# A helical minibinder for a Runella LytTR-type domain

The binder covers a patch of β-strands and neighboring loops, including the N-terminal stretch, on an HTH LytTR-type domain-containing protein from Runella. This surface mixes aromatic, aliphatic and charged side chains.

Target sequence: MRFLQFDKDKLADVFLFEAERNYTMVYYHNGHRDVYSFPLKRFHEFLLNEPSFVRIHKSYLVNRRYIKAIARDHIQLHNGQFLPVARRREV

Starting binder, 89 residues: QSEEEIEAYLEEEAAFAVRQFRRALKLIRKIAKNDLKRTGDKKAVKKEFKRLVKNARKQLKAEYKELKKEYGIDGNKKLLKKFKKALKQ

Predicted starting complex, target first:
Amino acid sequence: MRFLQFDKDKLADVFLFEAERNYTMVYYHNGHRDVYSFPLKRFHEFLLNEPSFVRIHKSYLVNRRYIKAIARDHIQLHNGQFLPVARRREV
Amino acid sequence: QSEEEIEAYLEEEAAFAVRQFRRALKLIRKIAKNDLKRTGDKKAVKKEFKRLVKNARKQLKAEYKELKKEYGIDGNKKLLKKFKKALKQ
């Protein structure tokens, strides 16, 4: 079984996990990024007990603490970025 | 399970891990190329590239460690060679 290694002490600093084909981009509030060779689904499963994180789209797993505004079909992050919310998902 | 079945499984899992690592390196190179075009800051781009590669290598090493642990195969020369080749890129 493949092993996902992510330091949970860093979760508070993450604002977004983004799917990129079969790997995941991790975005930190300080501007840093990382690449993990795991699909976003694996991060979603890894974070099931972390209520701050919500899967808003097949491509986006977002930290609620960094959401500035919530609309029906999108959210806005505090950094000004807009992300779509998939039709059958909730924030 | 026979030793042959276990070795075949480990070979396939190692091949998958190596493919995922190589795909991550392709993405990291694309990120570096795009960052250089956007910023022109060669020093910052090189530092970030090295950090991303270091983390990707850490992930591949963790995968290798788990495969050894799960099946108790120490010194599997074929598996070790596959991971070493991938890490050299």
């Amino acid at each position: 079984m493949r092993f996902l290694q992510f330091d949970k002490d860093k979760l508070a600093d993450v604002f977004l996990f983004e799917a990129e084909r079969n790997y995941t981009m991790v975005y930190y509030h300080n501007g840093h990024r990382d690449v993990y060779s795991f699909p976003l689904k694996r991060f979603h499963e890894f974070l099931l007990n972390e209520p701050s994180f919500v899967r808003i789209h097949k491509s986006y797993l977002v930290n609620r603490r960094y959401i500035k505004a919530i609309a029906r079909d999108h959210i806005q992050l505090h950094n000004g970025q807009f992300l779509p919310v998939a039709r059958r998902r909730e924030v | 399970q026979s030793e042959e079945e276990i070795e075949a499984y480990l070979e396939e899992e190692a091949a998958f891990a190596v493919r995922q690592f190589r795909r991550a390196l392709k993405l990291i190179r694309k990120i570096a190329k795009n960052d250089l075009k956007r910023t022109g800051d060669k020093k910052a781009v090189k530092k970030e590239f090295k950090r991303l590669v270091k983390n990707a290598r850490k992930q591949l090493k963790a995968e290798y460690k788990e495969l050894k642990k799960e099946y108790g195969i120490d010194g599997n020369k074929k598996l070790l060679k596959k991971f070493k080749k991938a890490l050299k890129q």

All structures and binding outcomes here are predictions, with no experimental measurements behind them. Each variant is built on, and compared with, the best design so far, called the current lead. The starting binder is the first lead, and the model cannot place it on the target with confidence.

## A24->D + D35->W

Variant A24->D + D35->W is annotated as affinity-lowering in the prediction. Both positions lie in binder helix 1, where one gains a negative charge and the other trades its charge for a bulky ring. Neither design has a reliable placement, so contacts cannot explain the difference. The starting binder remains the lead.

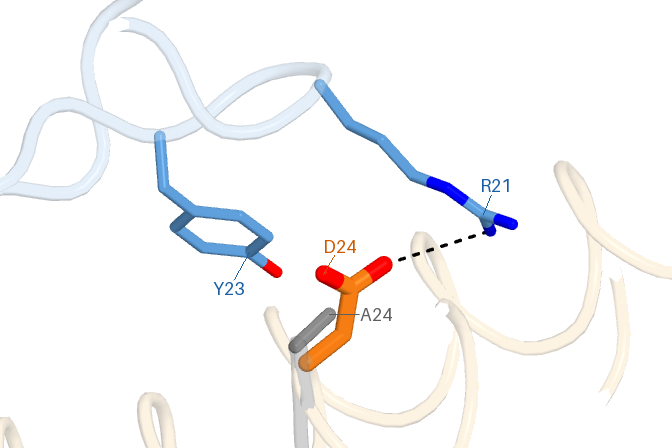
A24->D near target R21 and Y23, with the old binder laid onto the new pose; in close-ups the old side chain is gray, the new one orange and target residues blue. Here and below, any dashes link polar atoms that lie close in one sampled model; a bond that most other predictions lack is treated as absent in the text.

## Q20->K + E63->F

Our model suggests that Q20->K + E63->F enhances recognition of the target. The binder now settles into a defined position, with K20 in helix 1 resting against target S37 and F63 in helix 2 against target M1. A phenyl ring plausibly suits methionine better than a carboxylate does, though either substitution could be responsible. Both carry forward into the new lead.

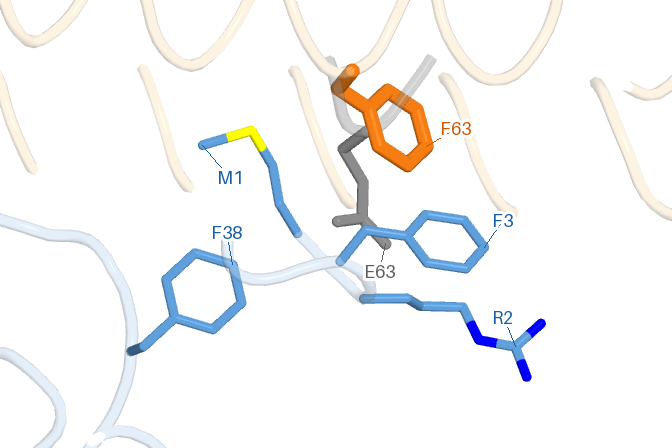
E63->F with target M1, R2, F3 and F38.

## E13->P + K20->R

According to the structural model, E13->P + K20->R decreases binding to the target. In the lead, these helix 1 residues lie against target R2 and S37, respectively; the variant has no dependable placement. Proline may disturb the helix, and arginine keeps lysine's charge but has a broader tip. Neither substitution is kept.

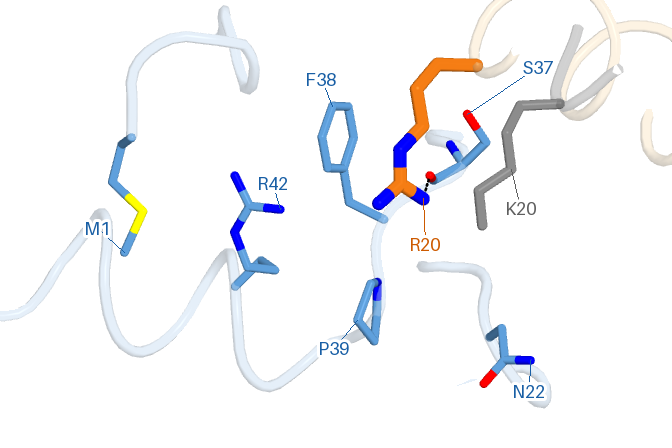
K20->R with target S37, F38 and surrounding residues.

## D35->F + R51->V

By the model's reckoning, the D35->F + R51->V variant is a much weaker binder than the current lead. Binder D35 forms a salt bridge with target R33. Binder R51, in helix 2, lies along target H32, hydrogen-bonds to the backbone of target R33 and pairs with target D34. Nonpolar side chains cannot supply those polar bonds, which probably explains why the placement becomes uncertain. The lead stands.

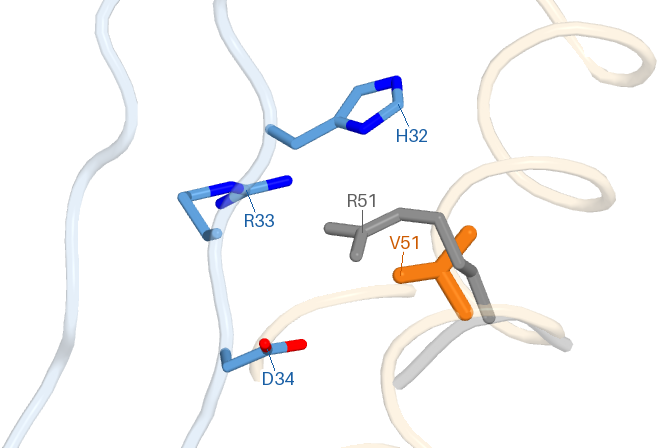
R51->V with target H32, R33 and D34, the variant laid onto the earlier design's pose.

## E48->R + N55->A

Re: E48->R + N55->A on this binder, the prediction is much looser binding. In helix 2, E48 engages target R33 through both a salt bridge and a backbone hydrogen bond, while N55 sits against target D34. Arginine would put positive charge opposite positive charge, and alanine offers less reach. Either could contribute to the loss of a defined binding mode, and both are dropped.

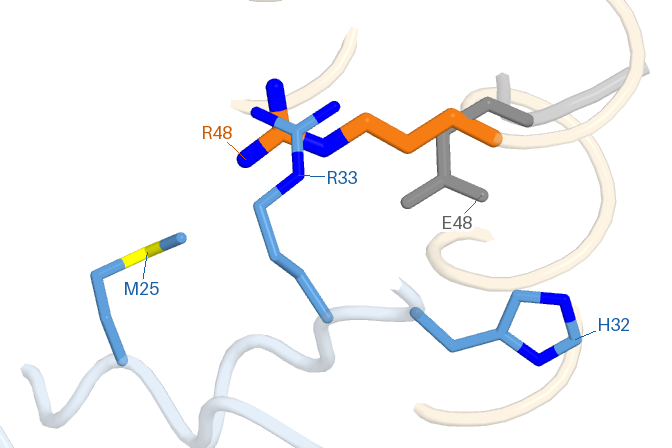
E48->R with target M25, H32 and R33, the variant laid onto the earlier design's pose.

## E13->I + Q59->L

Variant E13->I + Q59->L is annotated as strongly affinity-lowering by the model. Binder Q59, in helix 2, hydrogen-bonds to the backbone of target V35 and S37 and touches target M1 and Y36. Leucine has no amide to make those bonds, and isoleucine removes the negative charge of binder E13 beside target R2. The variant cannot be placed reliably and is set aside.

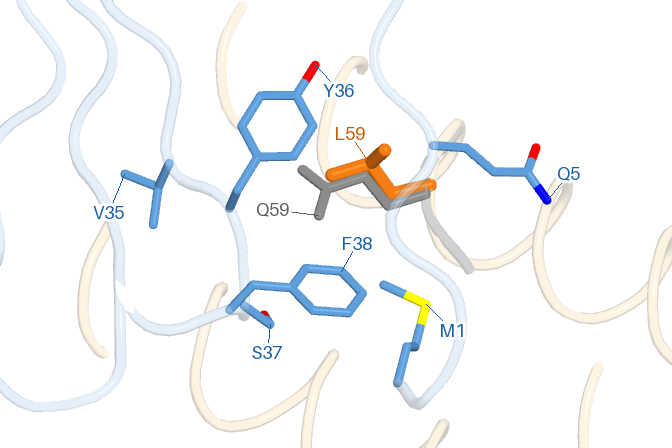
Q59->L with target M1, V35, Y36 and S37, the variant laid onto the earlier design's pose.

## A24->K + F63->V

Our model suggests that A24->K + F63->V hinders recognition of the target. Binder A24 only grazes target Y23 and S37, and binder F63 leans on target M1. Lysine may bring an unwelcome charge to the first site, while valine may be too short for the second. With the variant's position unresolved, both explanations are tentative. The lead is unchanged.

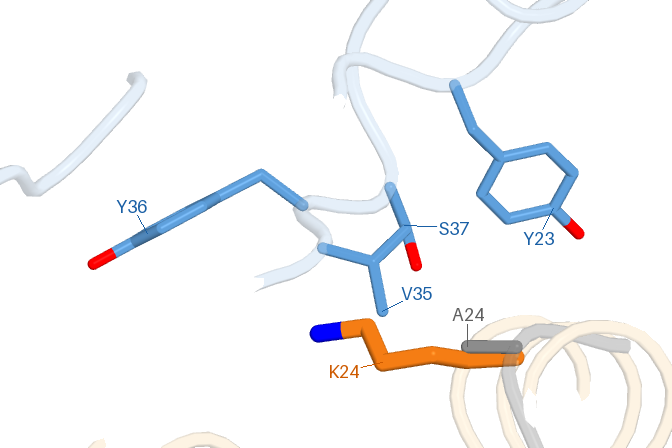
A24->K with target Y23, V35, Y36 and S37.

## Q59->N + A62->L

According to the structural model, Q59->N + A62->L decreases binding, and the placement becomes doubtful. Asparagine keeps the amide of binder Q59 but is one carbon shorter, perhaps too short to reach the backbone of target V35 and S37. Binder A62, also in helix 2, just brushes target Q5, so leucine might crowd that spot. Neither carries forward.

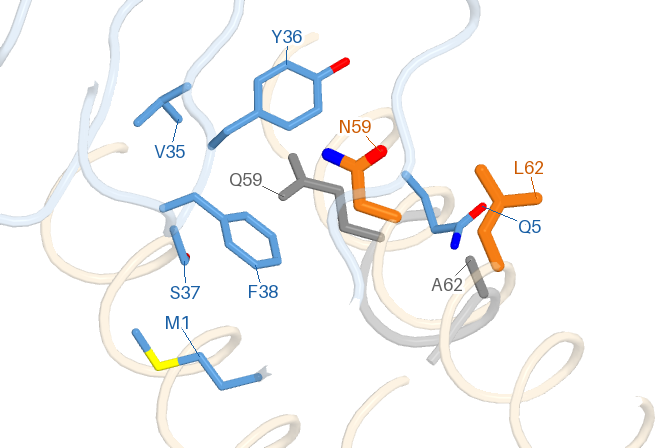
Q59->N + A62->L with target Q5, V35, Y36 and S37.

## I31->V + Q59->M

By the model's reckoning, the I31->V + Q59->M variant is a far weaker binder than the current lead. Valine shortens a helix 1 side chain that rests on target M25. Methionine has roughly glutamine's length but cannot replace its hydrogen bonds to the target backbone, suggesting that reach alone is insufficient at binder position 59. No clear binding mode remains, and the lead holds.

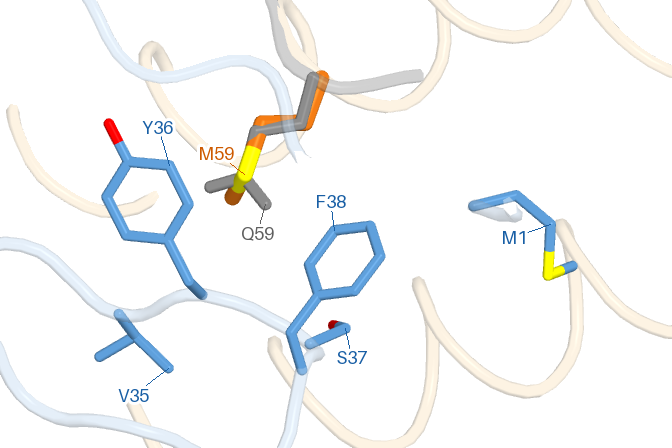
Q59->M with target M1, V35, Y36, S37 and F38.

## D35->E + Q59->V

Re: D35->E + Q59->V, the binder is expected to hold the target much more loosely. Glutamate retains the charge that binder D35 presents to target R33, although at a different reach. Valine removes the amide of binder Q59 and favors helices less, making it the likelier cause, but the pair does not separate the effects. The variant lacks a trustworthy placement and is discarded.

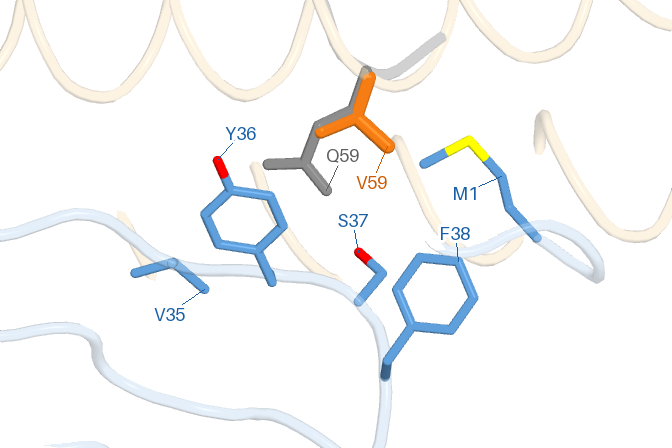
Q59->V with target V35, Y36 and S37, the variant laid onto the earlier design's pose.

## E13->D + E66->L

Variant E13->D + E66->L is annotated as affinity-lowering in the prediction. Binder E13 meets target R2, and binder E66, in helix 2, meets target F3. Aspartate keeps the charge with less reach, and leucine looks a reasonable neighbor for phenylalanine, yet the placement turns uncertain. The contacts offer no clear explanation, and the lead stays.

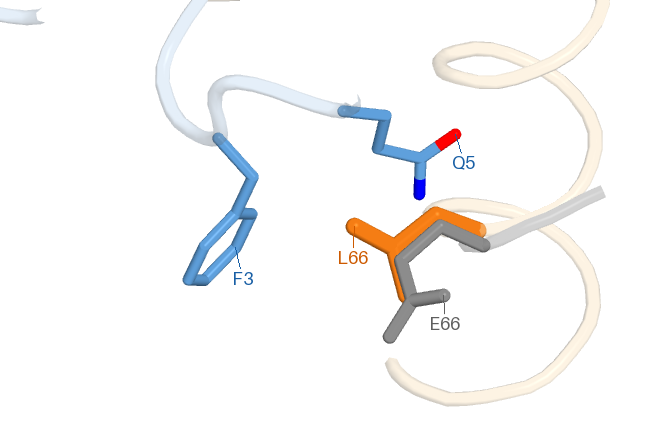
E66->L with target F3 and Q5.

## Y9->F + V18->I

Our model suggests that Y9->F + V18->I has little effect on recognition of the target. Removing the hydroxyl of binder Y9 costs a hydrogen bond to target R2, while binder F16 comes to rest against that arginine, possibly compensating. Binder position 18, also in helix 1, makes no consistent target contact with either side chain. The current lead is retained.

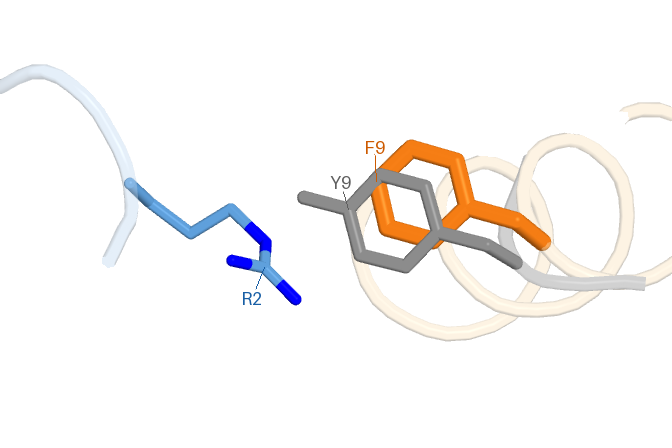
Y9->F with target R2.

## R51->L + K58->L

According to the structural model, R51->L + K58->L decreases binding to the target. Replacing binder K58 in helix 2 removes a positive charge near target K10, which could ease repulsion. However, leucine at binder position 51 gives up the salt bridge to target D34 and the bond to the backbone of target R33, probably the greater cost. The placement is no longer secure, and both substitutions are dropped.

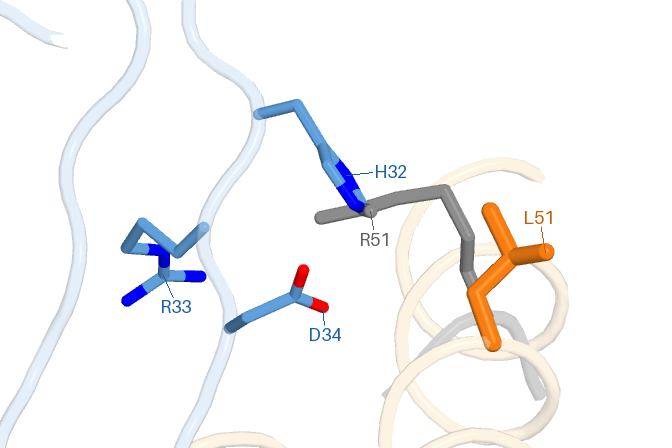
R51->L with target H32, R33 and D34.

## A24->M + E66->Y

By the model's reckoning, the A24->M + E66->Y variant is a stronger binder than the current lead. Where binder A24 made only glancing contact, M24 nestles against target Y23, V35, Y36 and S37. A long, uncharged side chain seems to suit this largely hydrophobic patch, consistent with the poorer variants carrying aspartate or lysine there. Binder Y66 loses its predecessor's contact with target F3, so the contacts point toward methionine without isolating it. This variant becomes the lead.

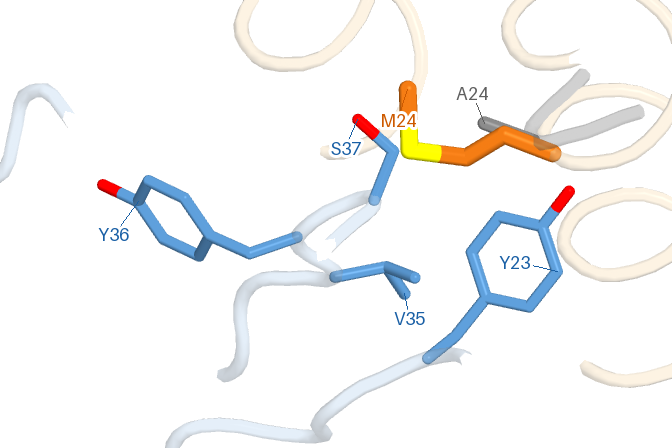
A24->M with target Y23, V35, Y36 and S37.

## R51->L + Q59->I

Re: R51->L + Q59->I on this binder, the model predicts much looser binding. Together the substitutions strip helix 2 of hydrogen bonds to the backbone of target R33, V35 and S37, along with the salt bridge to target D34. Even with binder M24 present, the variant cannot be positioned confidently, suggesting that hydrophobic contact does not replace these polar anchors. The lead is unchanged.

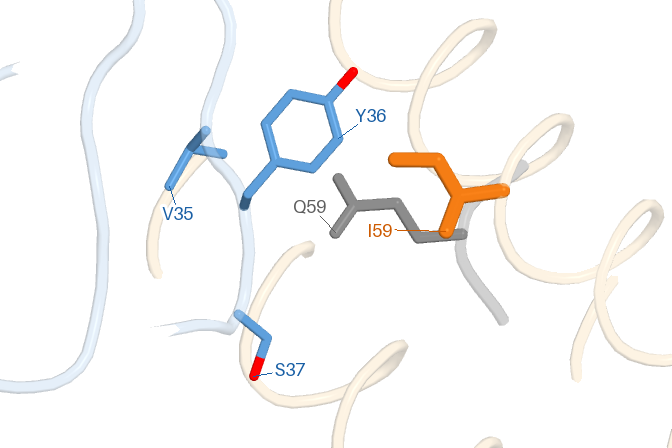
Q59->I with target V35, Y36 and S37.

## R23->H + L52->M

Variant R23->H + L52->M is annotated as strongly affinity-enhancing by the model. In helix 1, R23 scarcely reaches target Y23, whereas H23 lies against it and forms a hydrogen bond, as a compact polar ring can. In helix 2, M52 keeps leucine's contact with target R33 but not with target D34.

Elsewhere, binder E48 gains contact with target H32, binder E13 loses a salt bridge to target R2, and binder K20 moves near that same positive charge. The histidine is an appealing explanation, but the interface shifts too broadly to credit it alone. Both substitutions enter the lead.

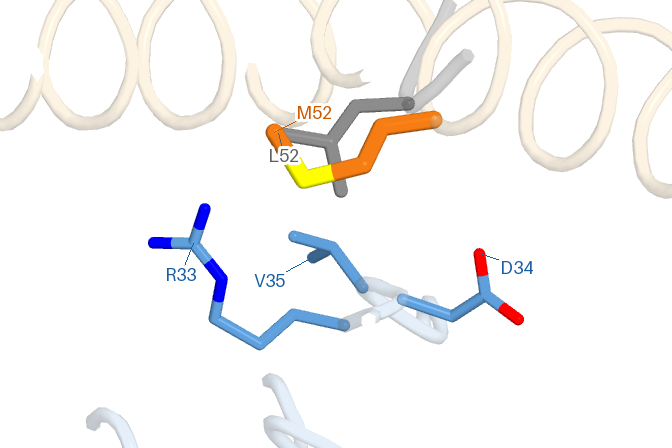
L52->M with target R33, D34 and V35.

## L27->M + G75->K

Our model suggests that L27->M + G75->K enhances recognition of the target. In helix 1, M27 keeps leucine's contacts with target E20 and Y23 and also reaches target V35, plausibly through its longer, flexible chain. Binder position 75 lies in a loop and has no lasting target contact before or after. Binder Y66 also gains a hydrogen bond to the backbone of target M1. The individual contributions are unresolved, and both substitutions are kept.

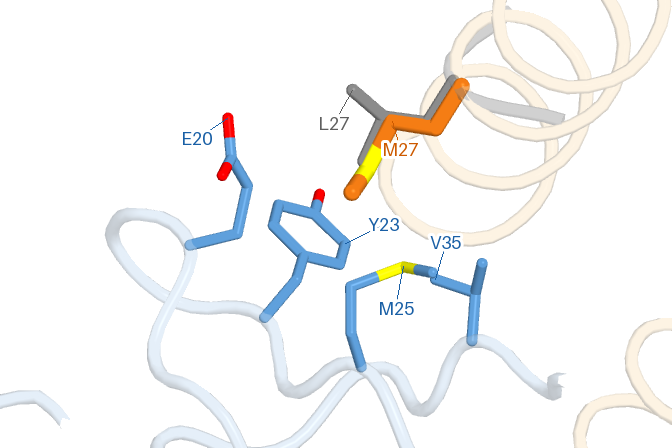
L27->M with target E20, Y23, M25 and V35.

## The resulting design

The best design overall is this last lead, carrying Q20->K + R23->H + A24->M + L27->M + L52->M + E63->F + E66->Y + G75->K. It is predicted to bind far better than the starting binder, with a confidently modelled interface.

Final binder: QSEEEIEAYLEEEAAFAVRKFRHMLKMIRKIAKNDLKRTGDKKAVKKEFKRMVKNARKQLKAFYKYLKKEYGIDKNKKLLKKFKKALKQ

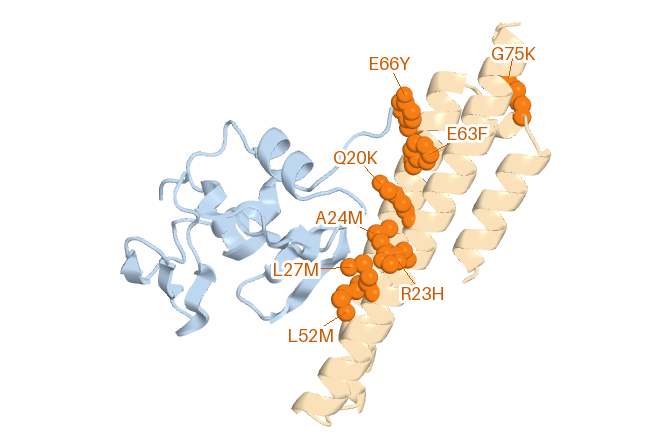
The whole final complex, with the target pale blue, the binder pale orange and side chains that differ from the start as orange spheres.

## What the target wants from a binder

The predictions favor polar anchors along helix 2. Binder Q59 supplies an amide that reaches the backbone of target V35 and S37. Binder R51 and E48 pair with target D34 and R33, respectively, and both bond to the backbone of target R33. From helix 1, D35 adds another salt bridge to that arginine.

On helix 1, the predictions favor long, uncharged side chains such as M24 and M27 over target Y23 and V35, with the polar ring of binder H23 beside the tyrosine. Binder I28 and I31 extend the hydrophobic contact across target V35 and M25, and binder K20 bonds to the backbone of target S37. Further along helix 2, the aromatic F63 and Y66 cover the target's N-terminal M1, R2 and F3.

The changes to avoid, by these predictions, are shortening binder Q59, making binder positions 51 or 59 nonpolar, reversing the charge of binder E48, and placing a charge at binder position 24. Since every variant pairs two substitutions, these preferences are inferences, best supported at binder positions 51 and 59, where repeated replacements all fare worse.